Q: What chemical problem does this site pose?

A: The target, a signal transduction histidine kinase from Ilyonectria or possibly one domain of it, offers a mostly helical surface where greasy side chains lie among amides, serines and aspartates. A binder must cover the former without stranding the latter away from water. All structures and outcomes here are computed, and none is measured.

Q: The target sequence is: MRPDENKLGPIRAAGHAINVDTFAQILQMDDTPEHEFSGAIVFDFLAQTEQSFQSLNRYLEESDLHSLASLGSFMKGSGEMLGLMKFQESCKQLERYGNQLDDDDVSKLDEEFCLDQIRELSGRLKTDFAEVEGPLRAYYSQFRWQGDH

The starting design, a helical minibinder, is: NKKEKKDLKRYFDIFKQLFKQFLWQIRQIKEEAKNGEDDEEAEEEIKKIKRRIRKFAKKFDKFLKRRAKEGGDEELKELIRELIEELEEEMEEV

Backbone model:
Amino acid sequence: MRPDENKLGPIRAAGHAINVDTFAQILQMDDTPEHEFSGAIVFDFLAQTEQSFQSLNRYLEESDLHSLASLGSFMKGSGEMLGLMKFQESCKQLERYGNQLDDDDVSKLDEEFCLDQIRELSGRLKTDFAEVEGPLRAYYSQFRWQGDH
Amino acid sequence: NKKEKKDLKRYFDIFKQLFKQFLWQIRQIKEEAKNGEDDEEAEEEIKKIKRRIRKFAKKFDKFLKRRAKEGGDEELKELIRELIEELEEEMEEV
């Protein structure tokens, strides 16, 4: 079902962080005007990302680069699917530092350097998430979506 | 209907990404339970995730069959069934 162009304003207003065409592909999978299917995907992403930030903090405390790389890869996949350009790029950096790789994806980086970079990156991850969370919630607030409290 | 098959492949890729994300969650729960004592709590969490996956798979199957014009494309219906079966097998393995 094609999305209503008149309702995409919140997403277009966040065009610096959300690729509207990519996000609209998820909306086309809906079979109801309330966007039940895409809404379930998006709200699951929002809840899971909050939980992932808690895991990020724990893995940093444990100096667990392997788990940090896995978390980065997981969140990157979520961002790519929904078209979250800035968020997915920050998740890619998390994955790279967790793998102790430089930006050439070959050169090894020091463990403590990577942990320090991830600590700084965690703030940017949260900012990037906030930039998309608001617009995404605003989009679904225009419909009778049951997850709205 | 060559364009419709291209679009359906894109939607298959989206569903595969969703499935990978649910499997990742199950793996994390199992890793944490391996280091902890509460296997029963982990199994209940995994059951909840598997129910959610099956719910998405049902909606996805309905969507794909609608797009494949159910009466006219039995080959695509078979492909959809095979992918759903493959997903169920992978869920039972985790």

Rate Gln25Asp/Arg66Asn: helps, hurts, or neutral? Binder Gln25 rests against target Gln48 and Phe74, while Arg66 grazes target Asp31.

A: Neutral, by prediction. Asp25 hydrogen-bonds to Gln48 but leaves Phe74, and Asn66 makes no lasting contact, so gains and losses may cancel. The starting design remains the baseline.

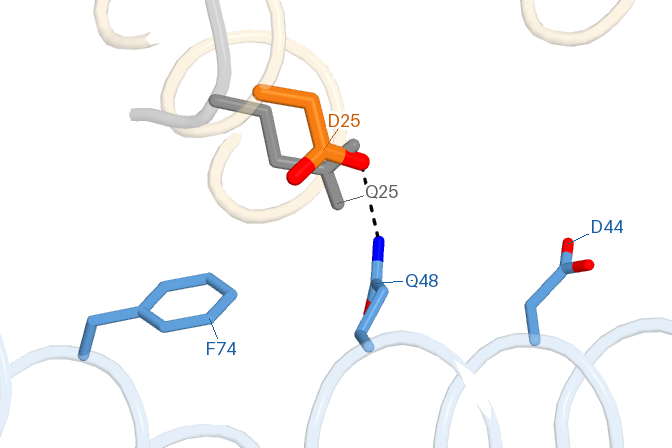
Gln25Asp near target Asp44, Gln48 and Phe74, with the old side chain gray, the new orange and target residues blue. Dashes in these pictures mark polar contacts in a single prediction; the text follows the consensus of the predictions, so the two can differ.

Q: Binder Leu18 sits against target Ile41 and Met81. True or false: Leu18Ile changes predicted binding very little.

A: True. Ile18 keeps Ile41 and loses Met81; a similarly sized hydrocarbon apparently serves about as well. The baseline stays.

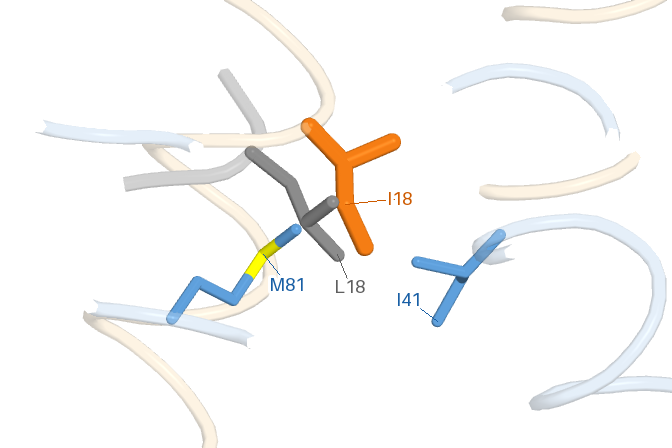
Leu18Ile with target Ile41 and Met81.

Q: On the binder's second helix, Arg52 forms a salt bridge with target Asp44, and Lys59 leans on target Phe37. Does Arg52Lys/Lys59Gly weaken or strengthen the grip?

A: It strengthens the modelled grip and becomes the baseline. Lys52 keeps the bridge, while Gly59 hardly reaches Phe37. These contacts do not explain the gain, and neither substitution can be credited alone.

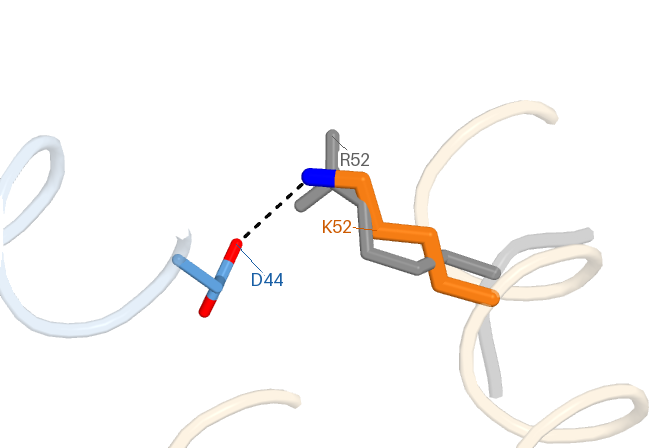
Arg52Lys with target Asp44.

Q: Does Tyr11Lys/Phe56Tyr improve or worsen binding? Binder Tyr11 touches target Gln25 and Met29 and hydrogen-bonds to Gln28; Phe56 lies on target Phe37, Ala40 and Ile41.

A: It improves predicted binding, and both substitutions are carried forward. Lys11 hydrogen-bonds to target Gln25 and Gln28 while still touching Met29. Tyr56 keeps the ring's contacts and adds hydrogen bonds to Asp44 and the Ala40 backbone. Either may help by satisfying polar groups beside a greasy patch.

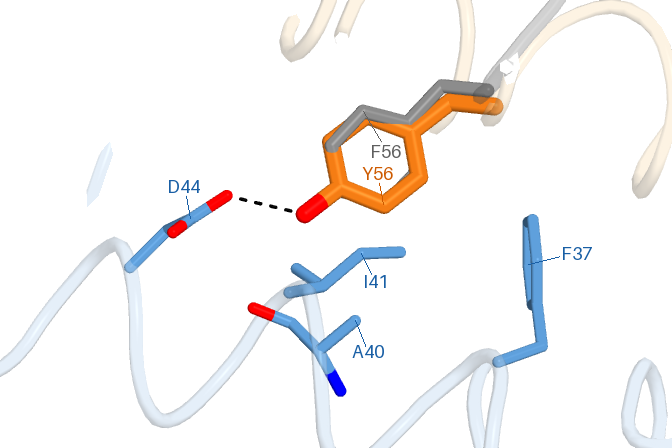
Phe56Tyr with target Phe37, Ala40, Ile41 and Asp44.

Q: Binder Leu18 still meets target Ile41 and Met81, and Lys62 pairs with target Asp31. Would the Leu18Tyr/Lys62Arg variant be preferred over the baseline?

A: No, the baseline is predicted to bind better and stays. Tyr18 keeps both partners and hydrogen-bonds to target Asp44, and Arg62 preserves the salt bridge. Binder Arg10, however, loses a hydrogen bond to target Thr22. The bulky ring may fit poorly, though its effect is not isolated.

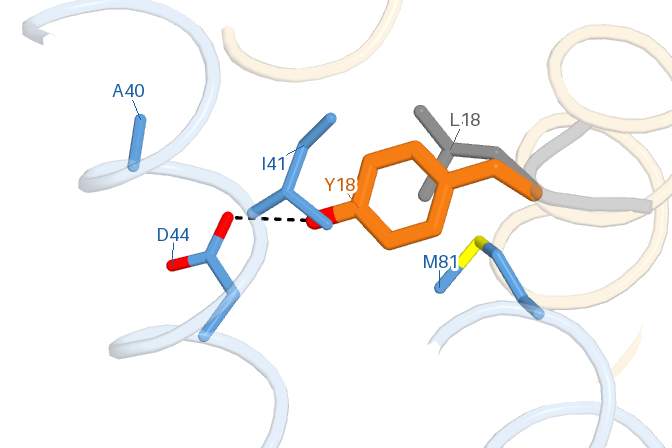
Leu18Tyr with target Ala40, Ile41, Asp44 and Met81.

Q: Binder Asp7 only brushes target Gln25. Would you expect Asp7Gly to loosen the hold?

A: No, the computed hold is about the same, as is the marginal contact. This side chain seems to contribute little, and the baseline stands.

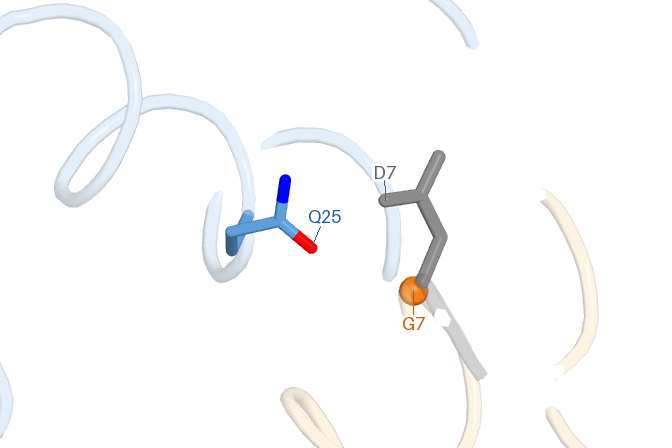
Asp7Gly with target Gln25.

Q: Binder Arg10 hydrogen-bonds to target Thr22 and rests on target Gln25; Lys58 has no regular partner across the interface. Rate Arg10Lys/Lys58Glu: helps, hurts, or neutral?

A: Neutral in the model, so neither is kept. Lys10 stays on Gln25 without the Thr22 bond, suggesting that bond is dispensable. Glu58 also stays clear of the target.

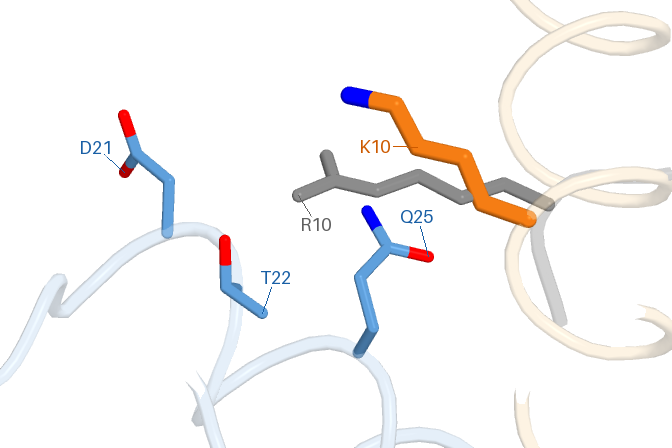
Arg10Lys with target Asp21, Thr22 and Gln25.

Q: Binder Lys11 engages target Gln25, Gln28 and Met29. True or false: Lys11Glu changes binding very little.

A: False; predicted binding deteriorates, and Lys11 stays. Glu11 merely skims those residues. It is shorter, cannot donate hydrogen bonds when charged, and brings negative charge toward an acidic surface, any of which could matter.

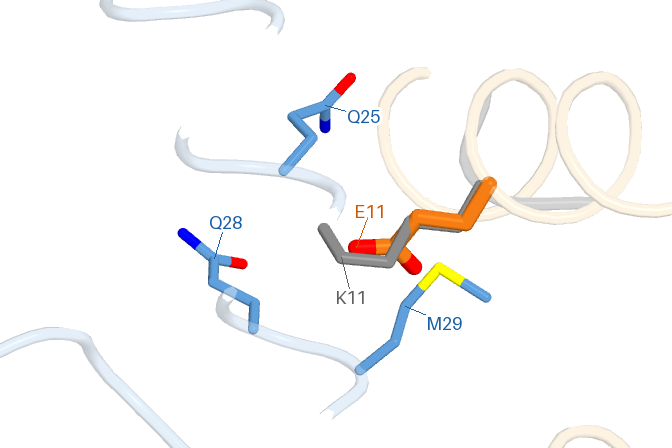
Lys11Glu with target Gln25, Gln28 and Met29.

Q: Binder Asp7 lies at the fringe by target Gln25, and Phe63 covers target Met29. Does Asp7Leu/Phe63Thr weaken or strengthen the grip?

A: It greatly weakens the predicted grip and is dropped. Leu7 grazes target Gln28, Thr63 has no stable contact, and binder Lys11 loses its hydrogen bonds. Removing the ring from the methionine is a plausible cause, although Leu7 could contribute.

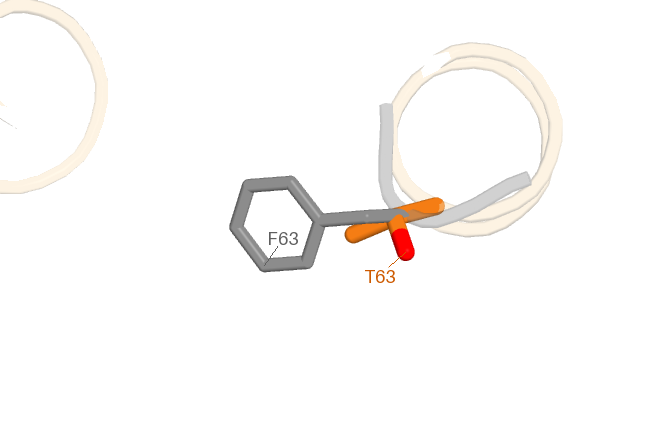
Phe63Thr, with the old binder overlaid on the new pose and no target residue near enough to draw.

Q: Binder Gln21 touches target Phe74 and Gly77, hydrogen-bonding to Ser78 and the Phe74 backbone. Does Gln21Asp improve or worsen binding?

A: It improves computed binding and joins the baseline. Binder Asp21 retains just the Phe74 packing and the Ser78 bond, but binder Ile14 now reaches target Met29, and Gln17 reaches target Met81. Perhaps the shorter side chain lets the first helix settle closer, while its carboxylate suits the serine hydroxyl.

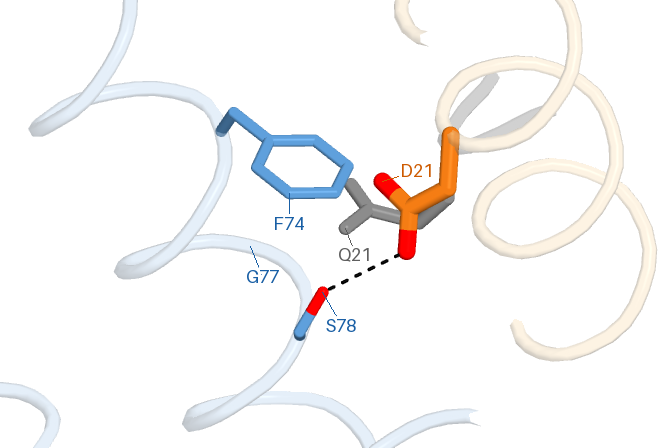
Gln21Asp with target Phe74, Gly77 and Ser78.

Q: Binder Gln25 lies against target Gln48 and Phe74, Lys62 bridges to target Asp31, and Ile29 and Glu74 make no sustained target contact. Would Gln25Leu/Ile29Ala/Lys62Arg/Glu74Pro be preferred over the baseline?

A: Yes, it is predicted to bind better and becomes the baseline. Leu25 touches only target Phe74, Arg62 keeps the bridge, and Ala29 and Pro74 remain off the interface. Leucine is a natural partner for an aromatic ring, but the credit cannot be divided. Arg62's presence here does point toward Tyr18 as the earlier liability.

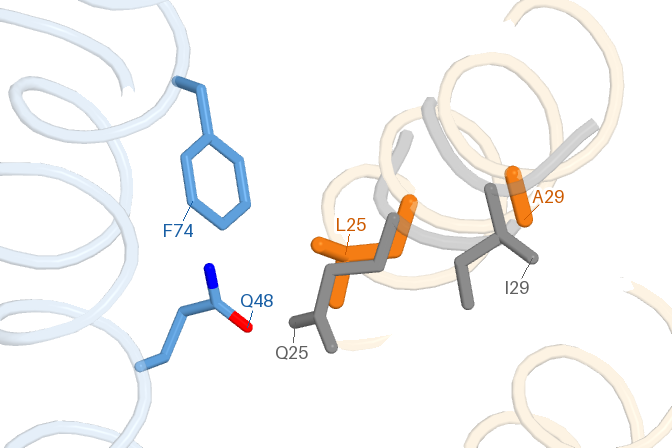
Gln25Leu/Ile29Ala with target Gln48 and Phe74.

Q: Binder Trp24 spans target Ser70, Leu71 and Phe74, hydrogen-bonding to Ser70. Arg66 touches target Asp31 and bonds to the Met29 backbone. Would you expect Trp24Thr/Arg66Tyr to loosen the hold?

A: Yes, the modelled hold loosens sharply, so the baseline remains. Thr24 reaches only Phe74, and Tyr66 disengages. Threonine probably cannot replace the broad indole, though losing the arginine may also cost something.

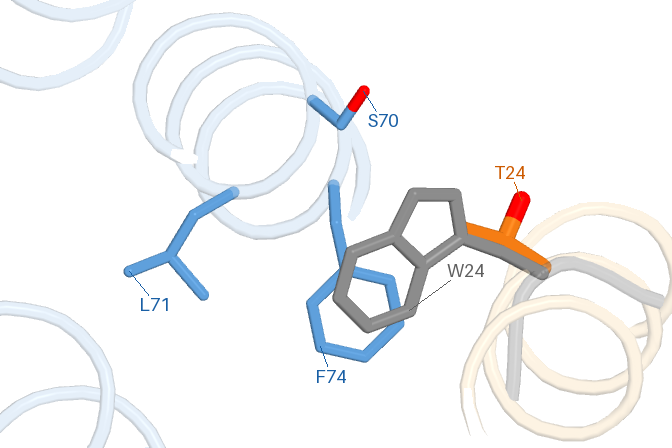
Trp24Thr with target Ser70, Leu71 and Phe74.

Q: Binder Leu18 contacts target Ile41 and Met81, and Phe60 contacts target Met29. Rate Leu18Ala/Phe60Tyr: helps, hurts, or neutral?

A: It hurts predicted binding and is set aside. Ala18 loses Ile41 and scarcely meets Met81, while Tyr60 stays on Met29. A gap left by alanine is the likelier cause, but the added hydroxyl is not cleared.

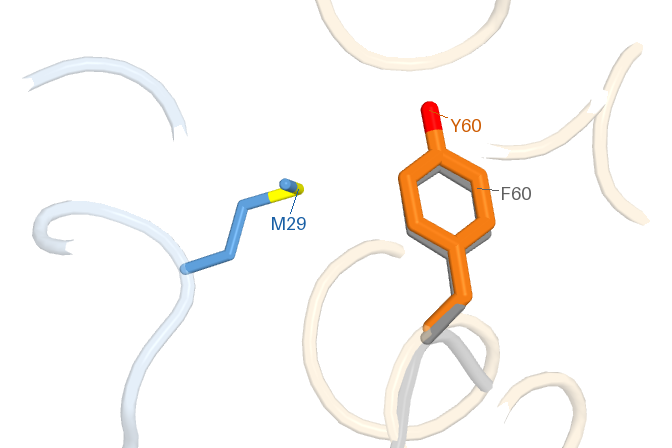
Phe60Tyr with target Met29.

Q: Binder Phe63 rests on target Met29. True or false: Phe63Val changes binding very little.

A: False; predicted binding deteriorates severely, and Phe63 stays. Val63 still touches Met29, so contact alone is evidently insufficient. Valine, like threonine, is small, beta-branched and less comfortable in a helix, and it lacks a broad face for the methionine.

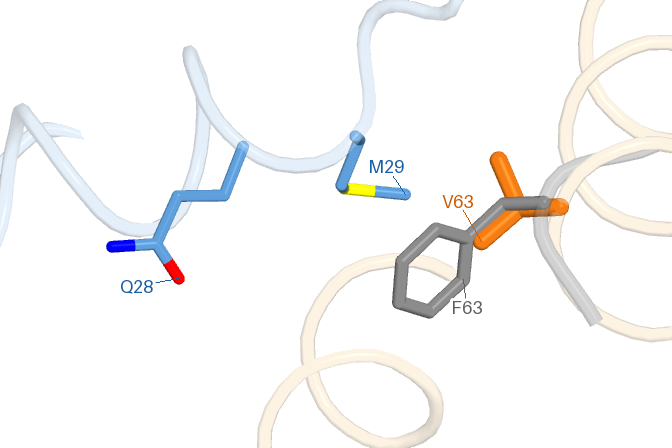
Phe63Val with target Gln28 and Met29.

Q: In the current baseline, binder Lys52 lies against target Asp44. Does Lys52His weaken or strengthen the grip?

A: It weakens the computed grip and is not adopted. His52 still touches Asp44, but the binder shifts, and Lys11 loses target Gln28. Shorter and mostly uncharged, histidine may complement the aspartate less well than lysine or arginine.

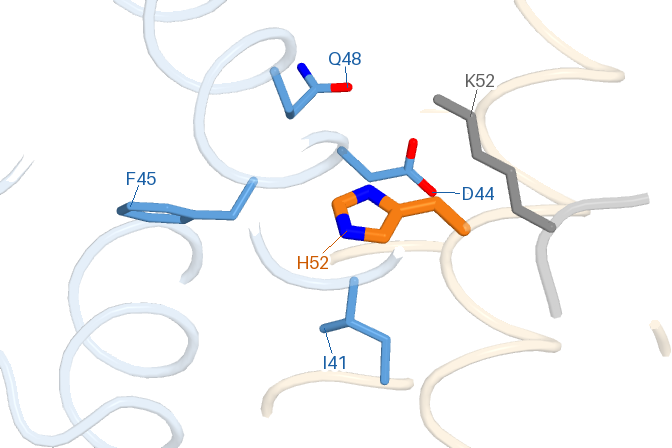
Lys52His with target Ile41, Asp44, Phe45 and Gln48.

Q: Binder Lys11 bonds to target Gln25 and Gln28 and touches Met29, while Trp24 covers target Ser70, Leu71 and Phe74. Does Lys11Phe/Trp24Leu improve or worsen binding?

A: It worsens predicted binding greatly, leaving the baseline in place. Phe11 meets target Gln25, Ile26 and Met29 without hydrogen bonds, and Leu24 finds no steady partner. Both ends of the first helix's contact strip change, so the blame may be shared.

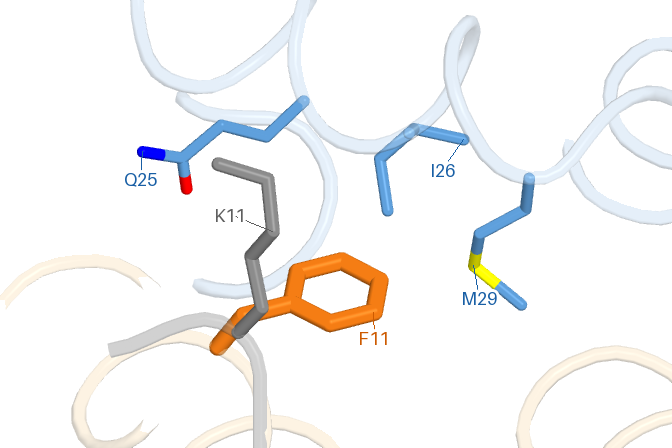
Lys11Phe with target Gln25, Ile26 and Met29, the old binder overlaid on the new pose.

Q: Which design comes out best?

A: The one carrying Tyr11Lys/Gln21Asp/Gln25Leu/Ile29Ala/Arg52Lys/Phe56Tyr/Lys59Gly/Lys62Arg/Glu74Pro. It is predicted to bind far better than the start, with a confidently modelled interface.

Its sequence is: NKKEKKDLKRKFDIFKQLFKDFLWLIRQAKEEAKNGEDDEEAEEEIKKIKRKIRKYAKGFDRFLKRRAKEGGDPELKELIRELIEELEEEMEEV

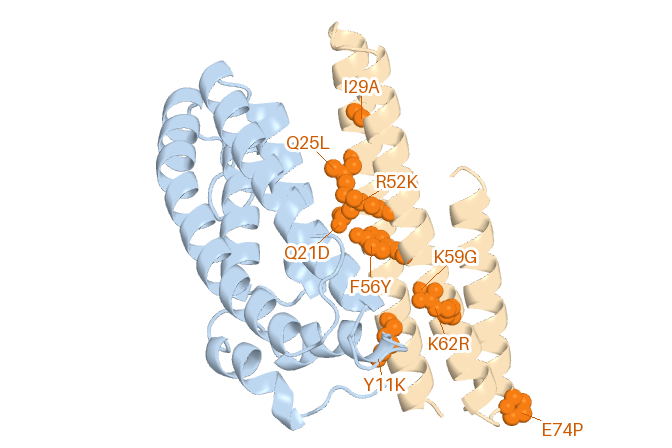
The final complex, target pale blue and binder pale orange, with side chains that differ from the start as orange spheres.

Q: What does this target want from a binder?

A: The predictions favor aromatic cover on its greasy patches. The clearest case is binder Phe63, alongside Phe60 on target Met29. Trp24 over target Ser70, Leu71 and Phe74 also looks important, though it is only replaced in paired substitutions. Between them, binder Ile14 and a medium aliphatic residue at 18 cover target Ile26, Ile41 and Met81.

Around that core, they favor binder Lys11 by target Gln25 and Gln28, Asp21 by target Ser78, and long basic side chains at 52 and 62 facing target Asp44 and Asp31. Binder Tyr56, on target Ala40 and Ile41, and Leu25, on target Phe74, belong to improved variants without separate evidence.

They disfavor small branched residues at binder position 63, glutamate at 11 and histidine at 52. Less certainly, they disfavor shrinking Trp24 or making position 18 much larger or smaller.